# Substitutions in a nanobody against a JetD domain protein

The target is a Wadjet protein JetD C-terminal domain-containing protein from Haemophilus, possibly just one domain of it: MLGAGYGWQALAEAKWLNQCEIYYWGNLDTHGFAILDRLRRHFPHTISFLMDEETLLNYPYFWSKESKPKIENLTLLTEDELQLYLALQYHQFGKNVRLEQEFIPFSVVKSAIEKMTNSKNQEKK

The starting nanobody (VHH) is: EVQLVESGGGLVQAGESLRLSCAASGSVSNIVLMGWYRQPPGKQREGVAAIFRNGRLLYAESVKGRFAISKANAKNTVYLQMNSLRPEDTAVYYCKVDTRRADYWGQGTQVTVSS

Backbone model:
């Protein structure tokens, strides 16, 4: 590989990341989905995990309030992600409810990552 | 472009009902969700109720059981039936339409609930 200065480094890094599986885990709040949307502008194959309605509903004790929620239109969310983003905006679970990623137990995170890698390697009959 | 026509606001006493309507026209084929926000005096806008194209309903916790959203699909019109109104429901109510590309807002209609 031939390169020249910092310009080719940025291009090589972008190209390398486009060849990788990319998983995103952020806060379950409107800002977390906005970040996911921006990330997908660069890496359309990004997959979110533990950012679904089930995860939100499993940890109500750890819910907190999001300051200045986003109301912008997000165009790169999946249907399930968009439904949860909009549900947060409409206060379906309470006003400005959020679940910060740091309150999800590590064992749950580890299991979710294992399921994603095992599901990808599963043969389909 | 989507154009929105709202109607149905007004002054009522606590415990009474109002029905809001919002008709969408223009480029309506890409609508994902139609619904209502409200802005109480001195506060930020907040979501109230919405209906997805697939029929899923969203209700703010504060209005669940009292408000009902419905849609006349042939007219791209949503209705918000507001029952058992309380003074804290006083707000400017905005119709909002979401597409995959953009959102659109109505001009708002005042709802005032006196005690």
């Amino acid at each position: 590989m031939l390169g020249a200065g910092y310009g080719w480094q940025a291009l090589a890094e972008a190209k390398w990341l486009n060849q990788c599986e990319i998983y995103y885990w952020g806060n379950l709040d409107t800002h977390g989905f906005a970040i996911l949307d921006r990330l997908r502008r660069h890496f359309p194959h990004t997959i979110s995990f533990l950012m679904d309605e089930e995860t939100l509903l499993n940890y109500p004790y750890f819910w907190s309030k999001e300051s200045k929620p986003k109301i912008e239109n997000l165009t790169l969310l999946t249907e399930d992600e968009l439904q949860l983003y909009l549900a947060l905006q409409y206060h379906q679970f309470g006003k400005n409810v959020r679940l910060e990623q740091e309150f999800i137990p590590f064992s749950v995170v580890k299991s979710a990552i294992e399921k994603m890698t095992n599901s990808k390697n599963q043969e389909k009959k | 472009e989507v154009q929105l026509v709202e109607s149905g606001g007004g002054l009522v006493q606590a415990g009474e009902s109002l029905r809001l309507s919002c008709a969408a026209s223009g480029s309506v084929s890409n609508i994902v969700l139609m619904g209502w926000y409200r802005q109480p005096p001195g506060k930020q806008r907040e979501g109230v109720a919405a209906i997805f194209r697939n029929g899923r309903l969203l209700y703010a916790e504060s209005v669940k059981g009292r408000f009902a959203i419905s849609k006349a699909n042939a007219k791209n019109t949503v209705y918000l039936q507001m029952n058992s109104l309380r003074p804290e429901d006083t707000a400017v109510y905005y119709c909002k339409v979401d597409t995959r590309r953009a959102d659109y807002w109505g001009q708002g209609t005042q709802v005032t609930v006196s005690s």

The site centers on a target helix bearing Leu82, Gln83, Leu86, Ala87 and Tyr90. The binder's CDR2 lies against this helix, while CDR3 reaches a target loop at Asn73 and Leu77. Residues are numbered sequentially along each chain, not by an antibody scheme.

All structures and binding changes here are computed, not measured. Each variant is made from, and compared with, the best design so far, called the parent sequence.

## 1. Ala50 to Val

Does changing Ala50 to Val in CDR2 compromise binding? No, it is predicted to strengthen it.

Ala50 packs against the target's Tyr90, yet the larger valine only grazes it as the binder shifts. Binder Leu33 and Tyr37 lose their packing, while Val32 meets target Glu79, Glu61 meets His91, and Arg56 hydrogen-bonds to Gln92. The benefit seems to come from this repositioning. Val50 is carried forward.

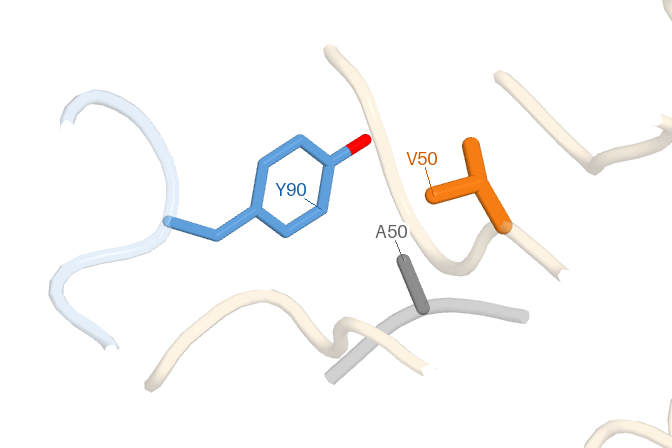
Ala50 to Val beside Tyr90, with the old side chain gray, the new one orange and target residues blue. Each close-up shows one of several predicted models, with close polar atoms joined by dashes; the description keeps to bonds found in a majority of the models.

## 2. Arg56 to Thr, Tyr59 to Ile

How would you describe the impact of these CDR2 substitutions on binding? Negative, the model predicts.

Binder Arg56 forms a salt bridge with target Glu53 and hydrogen-bonds to Gln83 and Gln92. Short, neutral threonine keeps only Gln83, which binder Asn54 now also bonds. Position 59 skims target Tyr90 either way, so the lost arginine contacts are the likelier cause. The parent sequence stays.

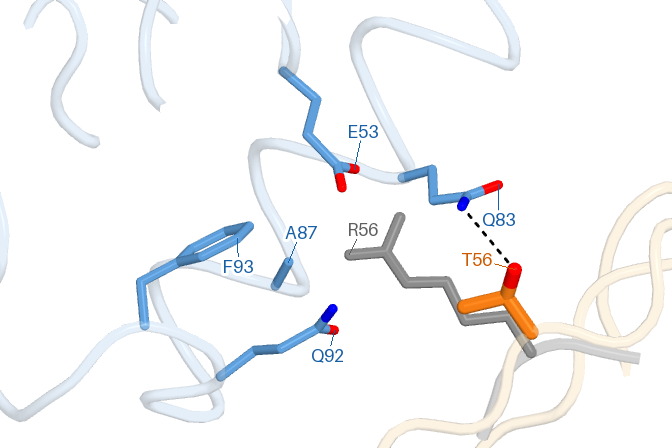
Arg56 to Thr, with target Glu53, Gln83 and Gln92.

## 3. Leu58 to Asp

Does Leu58 to Asp give tighter, looser or the same binding? Much looser, by prediction.

This CDR2 leucine rests on target Leu86, Ala87, Tyr90 and Gln92. With aspartate, no reliable complex emerges, plausibly because burying a charge against this largely nonpolar patch is costly. Leu58 stays.

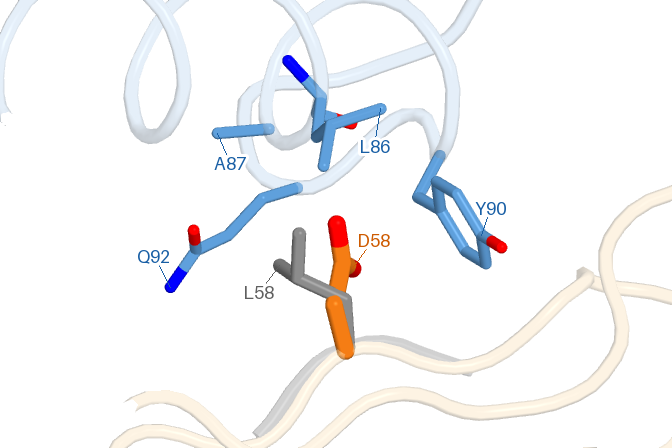
Leu58 to Asp, with target Leu86, Ala87, Tyr90 and Gln92.

## 4. Leu58 to Ile

Does Leu58 to Ile compromise binding? Yes, predicted binding suffers badly.

Isoleucine, which branches closer to the backbone, holds target Tyr90 and Gln92 but loses Leu86 and Ala87. Binder Arg56 also loses Gln83, and a new salt bridge from Arg100 to target Glu79 does not rescue the variant. Shape appears to matter here as well as hydrophobicity, and Leu58 again stays.

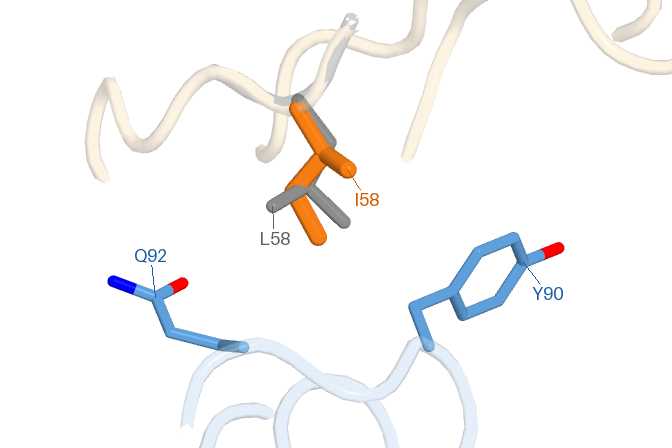
Leu58 to Ile, with target Tyr90 and Gln92.

## 5. Phe52 to Ser, Lys96 to Tyr

What impact does this pair have on binding? Most likely a strongly negative one.

In the parent sequence, CDR2's Phe52 covers target Gln83 and Leu86, and CDR3's Lys96 hydrogen-bonds to Asn73. The variant docks differently, with Ser52 brushing target Glu102 and Tyr96 against Pro105 and the Phe106 backbone. Either lost contact could unseat the binder. Neither substitution is kept.

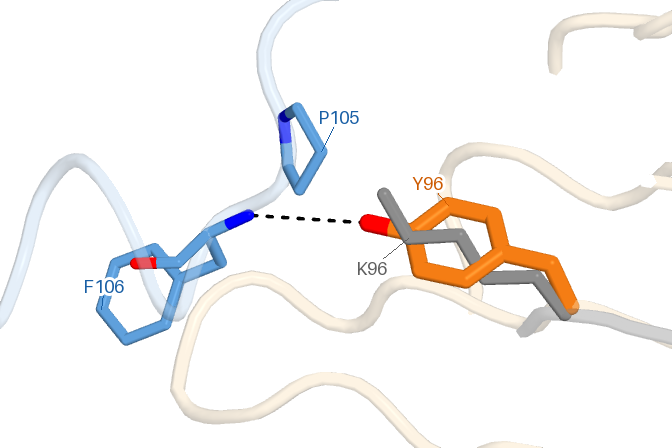
Lys96 to Tyr, with target Pro105 and Phe106.

## 6. Arg53 to Ile, Tyr59 to Lys

Is binding tighter, looser or the same with these CDR2 substitutions? The prediction is far looser.

Isoleucine cannot make binder Arg53's salt bridge to target Glu79, and lysine adds a charge where Tyr59 grazes target Tyr90. The model cannot place the variant dependably, and the two effects cannot be separated. The parent sequence stands.

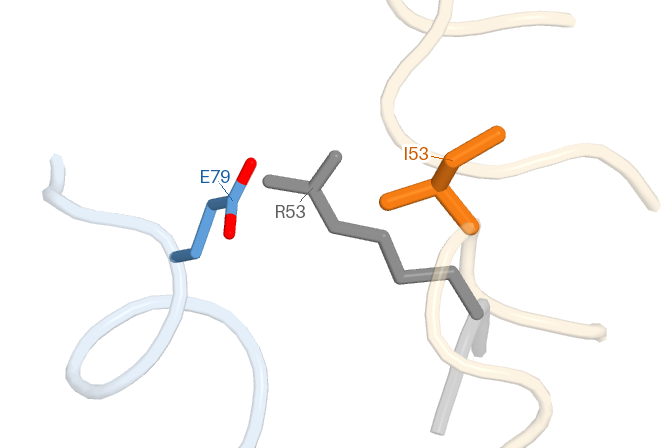
Arg53 to Ile, with target Glu79.

## 7. Phe52 to Val, Asn54 to Gly

Does this CDR2 pair compromise binding? Yes, severely, according to the model.

No convincing pose remains. Valine offers much less surface than the ring lying on target Gln83 and Leu86. Asn54 only brushes Gln83, though glycine could also loosen the binder's loop. Both substitutions are dropped.

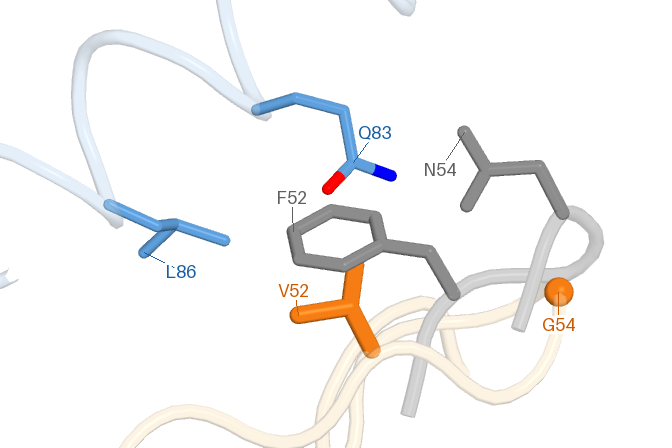
Phe52 to Val and Asn54 to Gly, with target Gln83 and Leu86.

## 8. Phe52 to Leu, Leu58 to Tyr

How does this CDR2 pair affect binding? Very negatively, most likely.

Both original residues press on target Leu86, and the variant has no trustworthy pose. Moving the aromatic ring from one position to the other keeps similar overall bulk but probably spoils the fit to the helix. The parent sequence is retained.

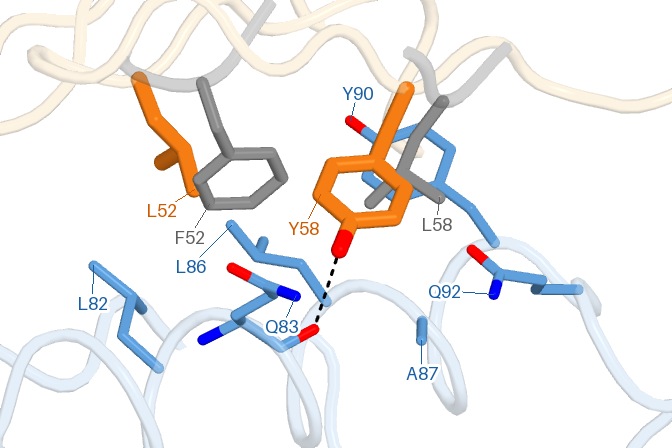
Phe52 to Leu and Leu58 to Tyr, with target Gln83, Leu86, Ala87 and Tyr90.

## 9. Arg56 to Gln, Leu58 to Tyr

What is the verdict on these substitutions: tighter, looser or the same? Much looser binding is expected.

Glutamine lacks the charge that pairs with target Glu53, and tyrosine may crowd leucine's place by Ala87 and Tyr90. No reliable complex forms. Both Tyr58 variants fare poorly, although neither tests it alone. Nothing is carried forward.

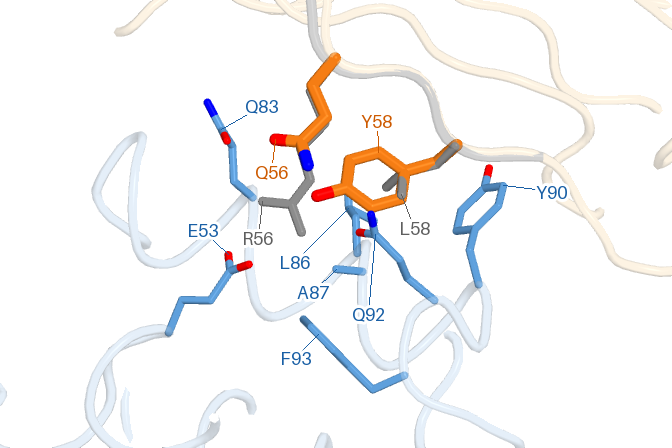
Arg56 to Gln and Leu58 to Tyr, with target Glu53, Leu86, Ala87 and Tyr90.

## 10. Val50 to Arg, Arg53 to His

Does this pair compromise binding? Yes, predicted binding drops sharply.

Arginine brings a long, charged side chain to where valine skims target Tyr90, while histidine probably gives up the salt bridge to Glu79. The model finds no convincing placement, and either change could be responsible. The parent sequence stays.

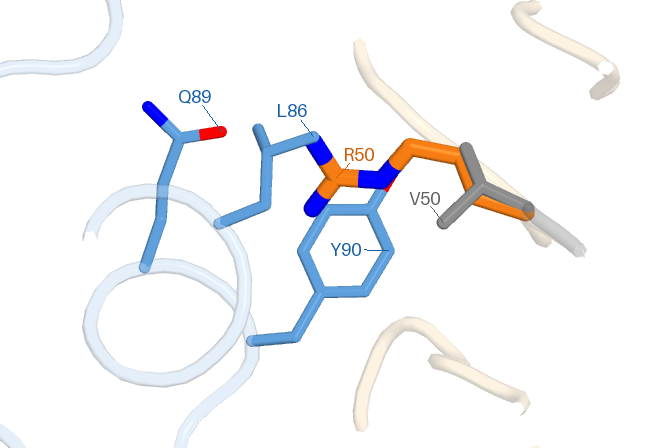
Val50 to Arg, with target Leu86, Gln89 and Tyr90.

## 11. Val50 to Gly, Asp103 to Gly

How would you describe the impact of these glycines on binding? Positive, most likely.

Position 50 still only grazes target Tyr90. In CDR3, Gly103 uses its backbone to hydrogen-bond to target Asn73, which Asp103 also bonded. The binder shifts, restoring Leu33's packing on target Leu86 and Tyr90 and letting Tyr37 bond to Gln89. Binder Val32 and Arg53 both leave Glu79, so that salt bridge appears dispensable, and Arg56 releases Gln92. Neither glycine can be credited alone, and both are carried forward.

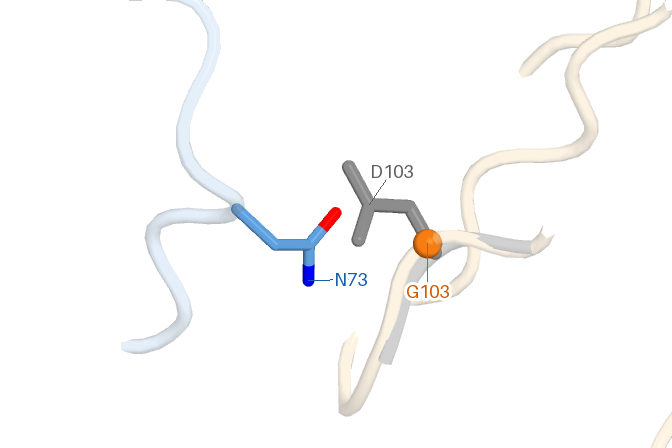
Asp103 to Gly, with target Asn73.

## 12. Gly35 to Arg

Does Gly35 to Arg make binding tighter, looser or the same? Far looser, in the model.

This CDR1 glycine sits just within reach of target Tyr90. Arginine leaves no dependable pose, suggesting there is no room for a long, charged side chain beside the ring. Gly35 stays.

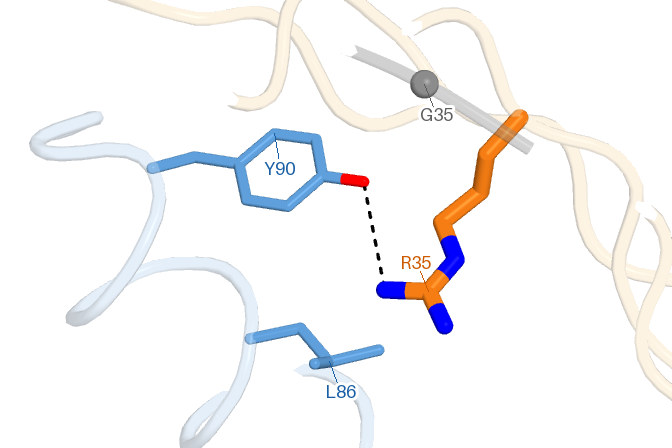
Gly35 to Arg, with target Leu86 and Tyr90.

## 13. Leu33 to Ile, Tyr59 to Asn

Does this pair compromise binding? It doesn't; predicted binding improves.

In CDR1, Ile33 preserves leucine's packing on target Leu86 and Tyr90. Tyr59 makes only glancing contacts, whereas Asn59 hydrogen-bonds through its backbone to target Gln92. Binder Tyr37 and Lys96 gain contacts with target Ile71, and Asp98 bonds to Asn73 as Gly103 lets go. This broader grip may explain the gain, though neither substitution is isolated. Both enter the parent sequence.

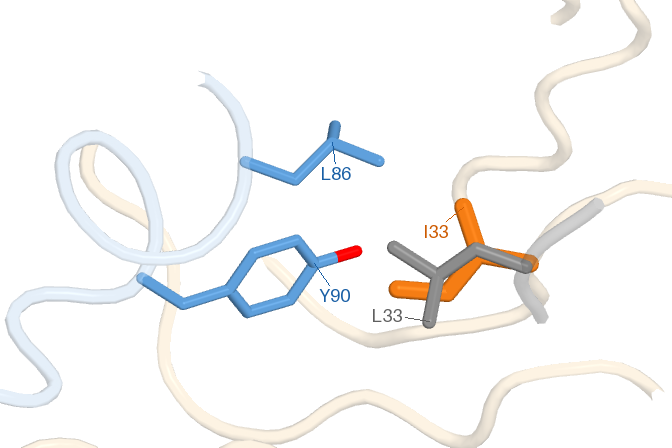
Leu33 to Ile, with target Leu86 and Tyr90.

## 14. Gly35 to Lys, Gly103 to Leu

What impact do these substitutions have on binding? The predicted effect is strongly negative.

The binder's glycines lie near target Tyr90 and Asn73 respectively, and filling both spaces leaves no reliable complex. Lys35 resembles the earlier Arg35, which makes it a suspect, but Leu103 may also crowd the target loop. Both glycines stay.

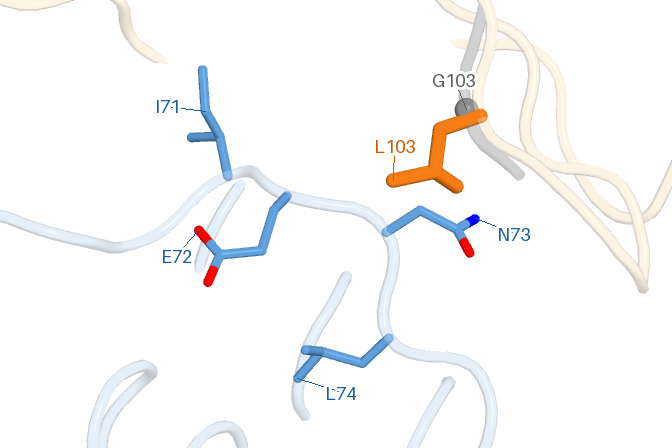
Gly103 to Leu, with target Ile71, Glu72, Asn73 and Leu74.

## 15. Met34 to Trp

Is binding tighter, looser or the same with Met34 to Trp? About the same, by prediction.

This CDR1 methionine only skims target Tyr90, and tryptophan makes no lasting target contact, probably because the side chain faces into the binder. New packing between binder Val32 and target Leu82 brings no clear benefit. Met34 stays.

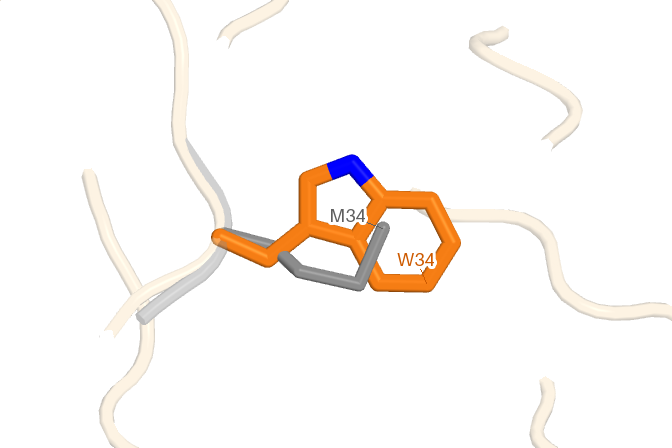
Met34 to Trp, with no target residue close enough to draw.

## 16. Arg101 to Gly

Does Arg101 to Gly compromise binding? No, predicted binding is essentially intact.

Either residue at this CDR3 position only brushes target Asn73 and Thr75, so the arginine side chain seems to contribute little. The parent sequence is unchanged.

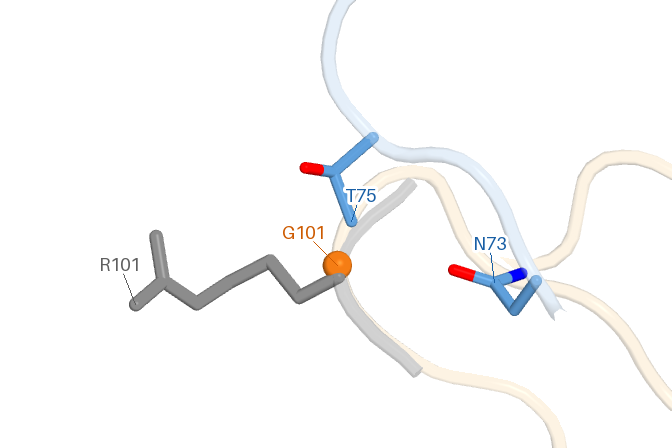
Arg101 to Gly, with target Asn73 and Thr75.

## What this target wants from a binder

The best design overall is variant 13, carrying Ile33, Gly50, Asn59 and Gly103: EVQLVESGGGLVQAGESLRLSCAASGSVSNIVIMGWYRQPPGKQREGVAGIFRNGRLLNAESVKGRFAISKANAKNTVYLQMNSLRPEDTAVYYCKVDTRRAGYWGQGTQVTVSS

It is predicted to bind far better than the starting nanobody, with a confidently modelled interface.

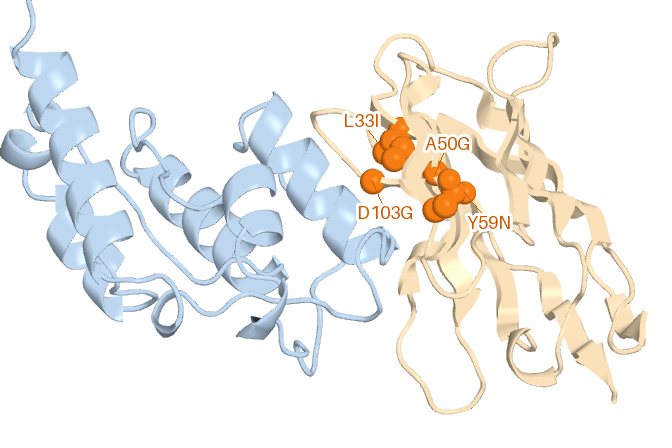
The final complex, with the target pale blue, the binder pale orange and side chains that differ from the start as orange spheres.

The predictions favor a closely fitted hydrophobic surface over the target's Leu86 and Tyr90. On the binder, that means leucine specifically at 58, phenylalanine at 52 (replaced only in paired substitutions), and isoleucine or leucine at 33, supported by Tyr37. At the edge, they favor Arg56, long and positive enough to pair with target Glu53.

The modelled interface also draws on the target's loops. Binder Tyr37, Arg45 and Trp105 pack on Ile71, while Asp98 and the CDR3 backbone bond to Asn73. Binder Arg100 bonds to the Leu77 backbone and packs on the helix at Leu82, and the backbone of binder residues 59 to 61 bonds to target residues 90 to 92.

The predictions favor glycine at binder position 35 and small residues at 50 and 103, while 34 and 101 tolerate the changes tried. They argue against long, charged side chains at 35 or 50, smaller residues at 52, and any change of charge or shape at 58.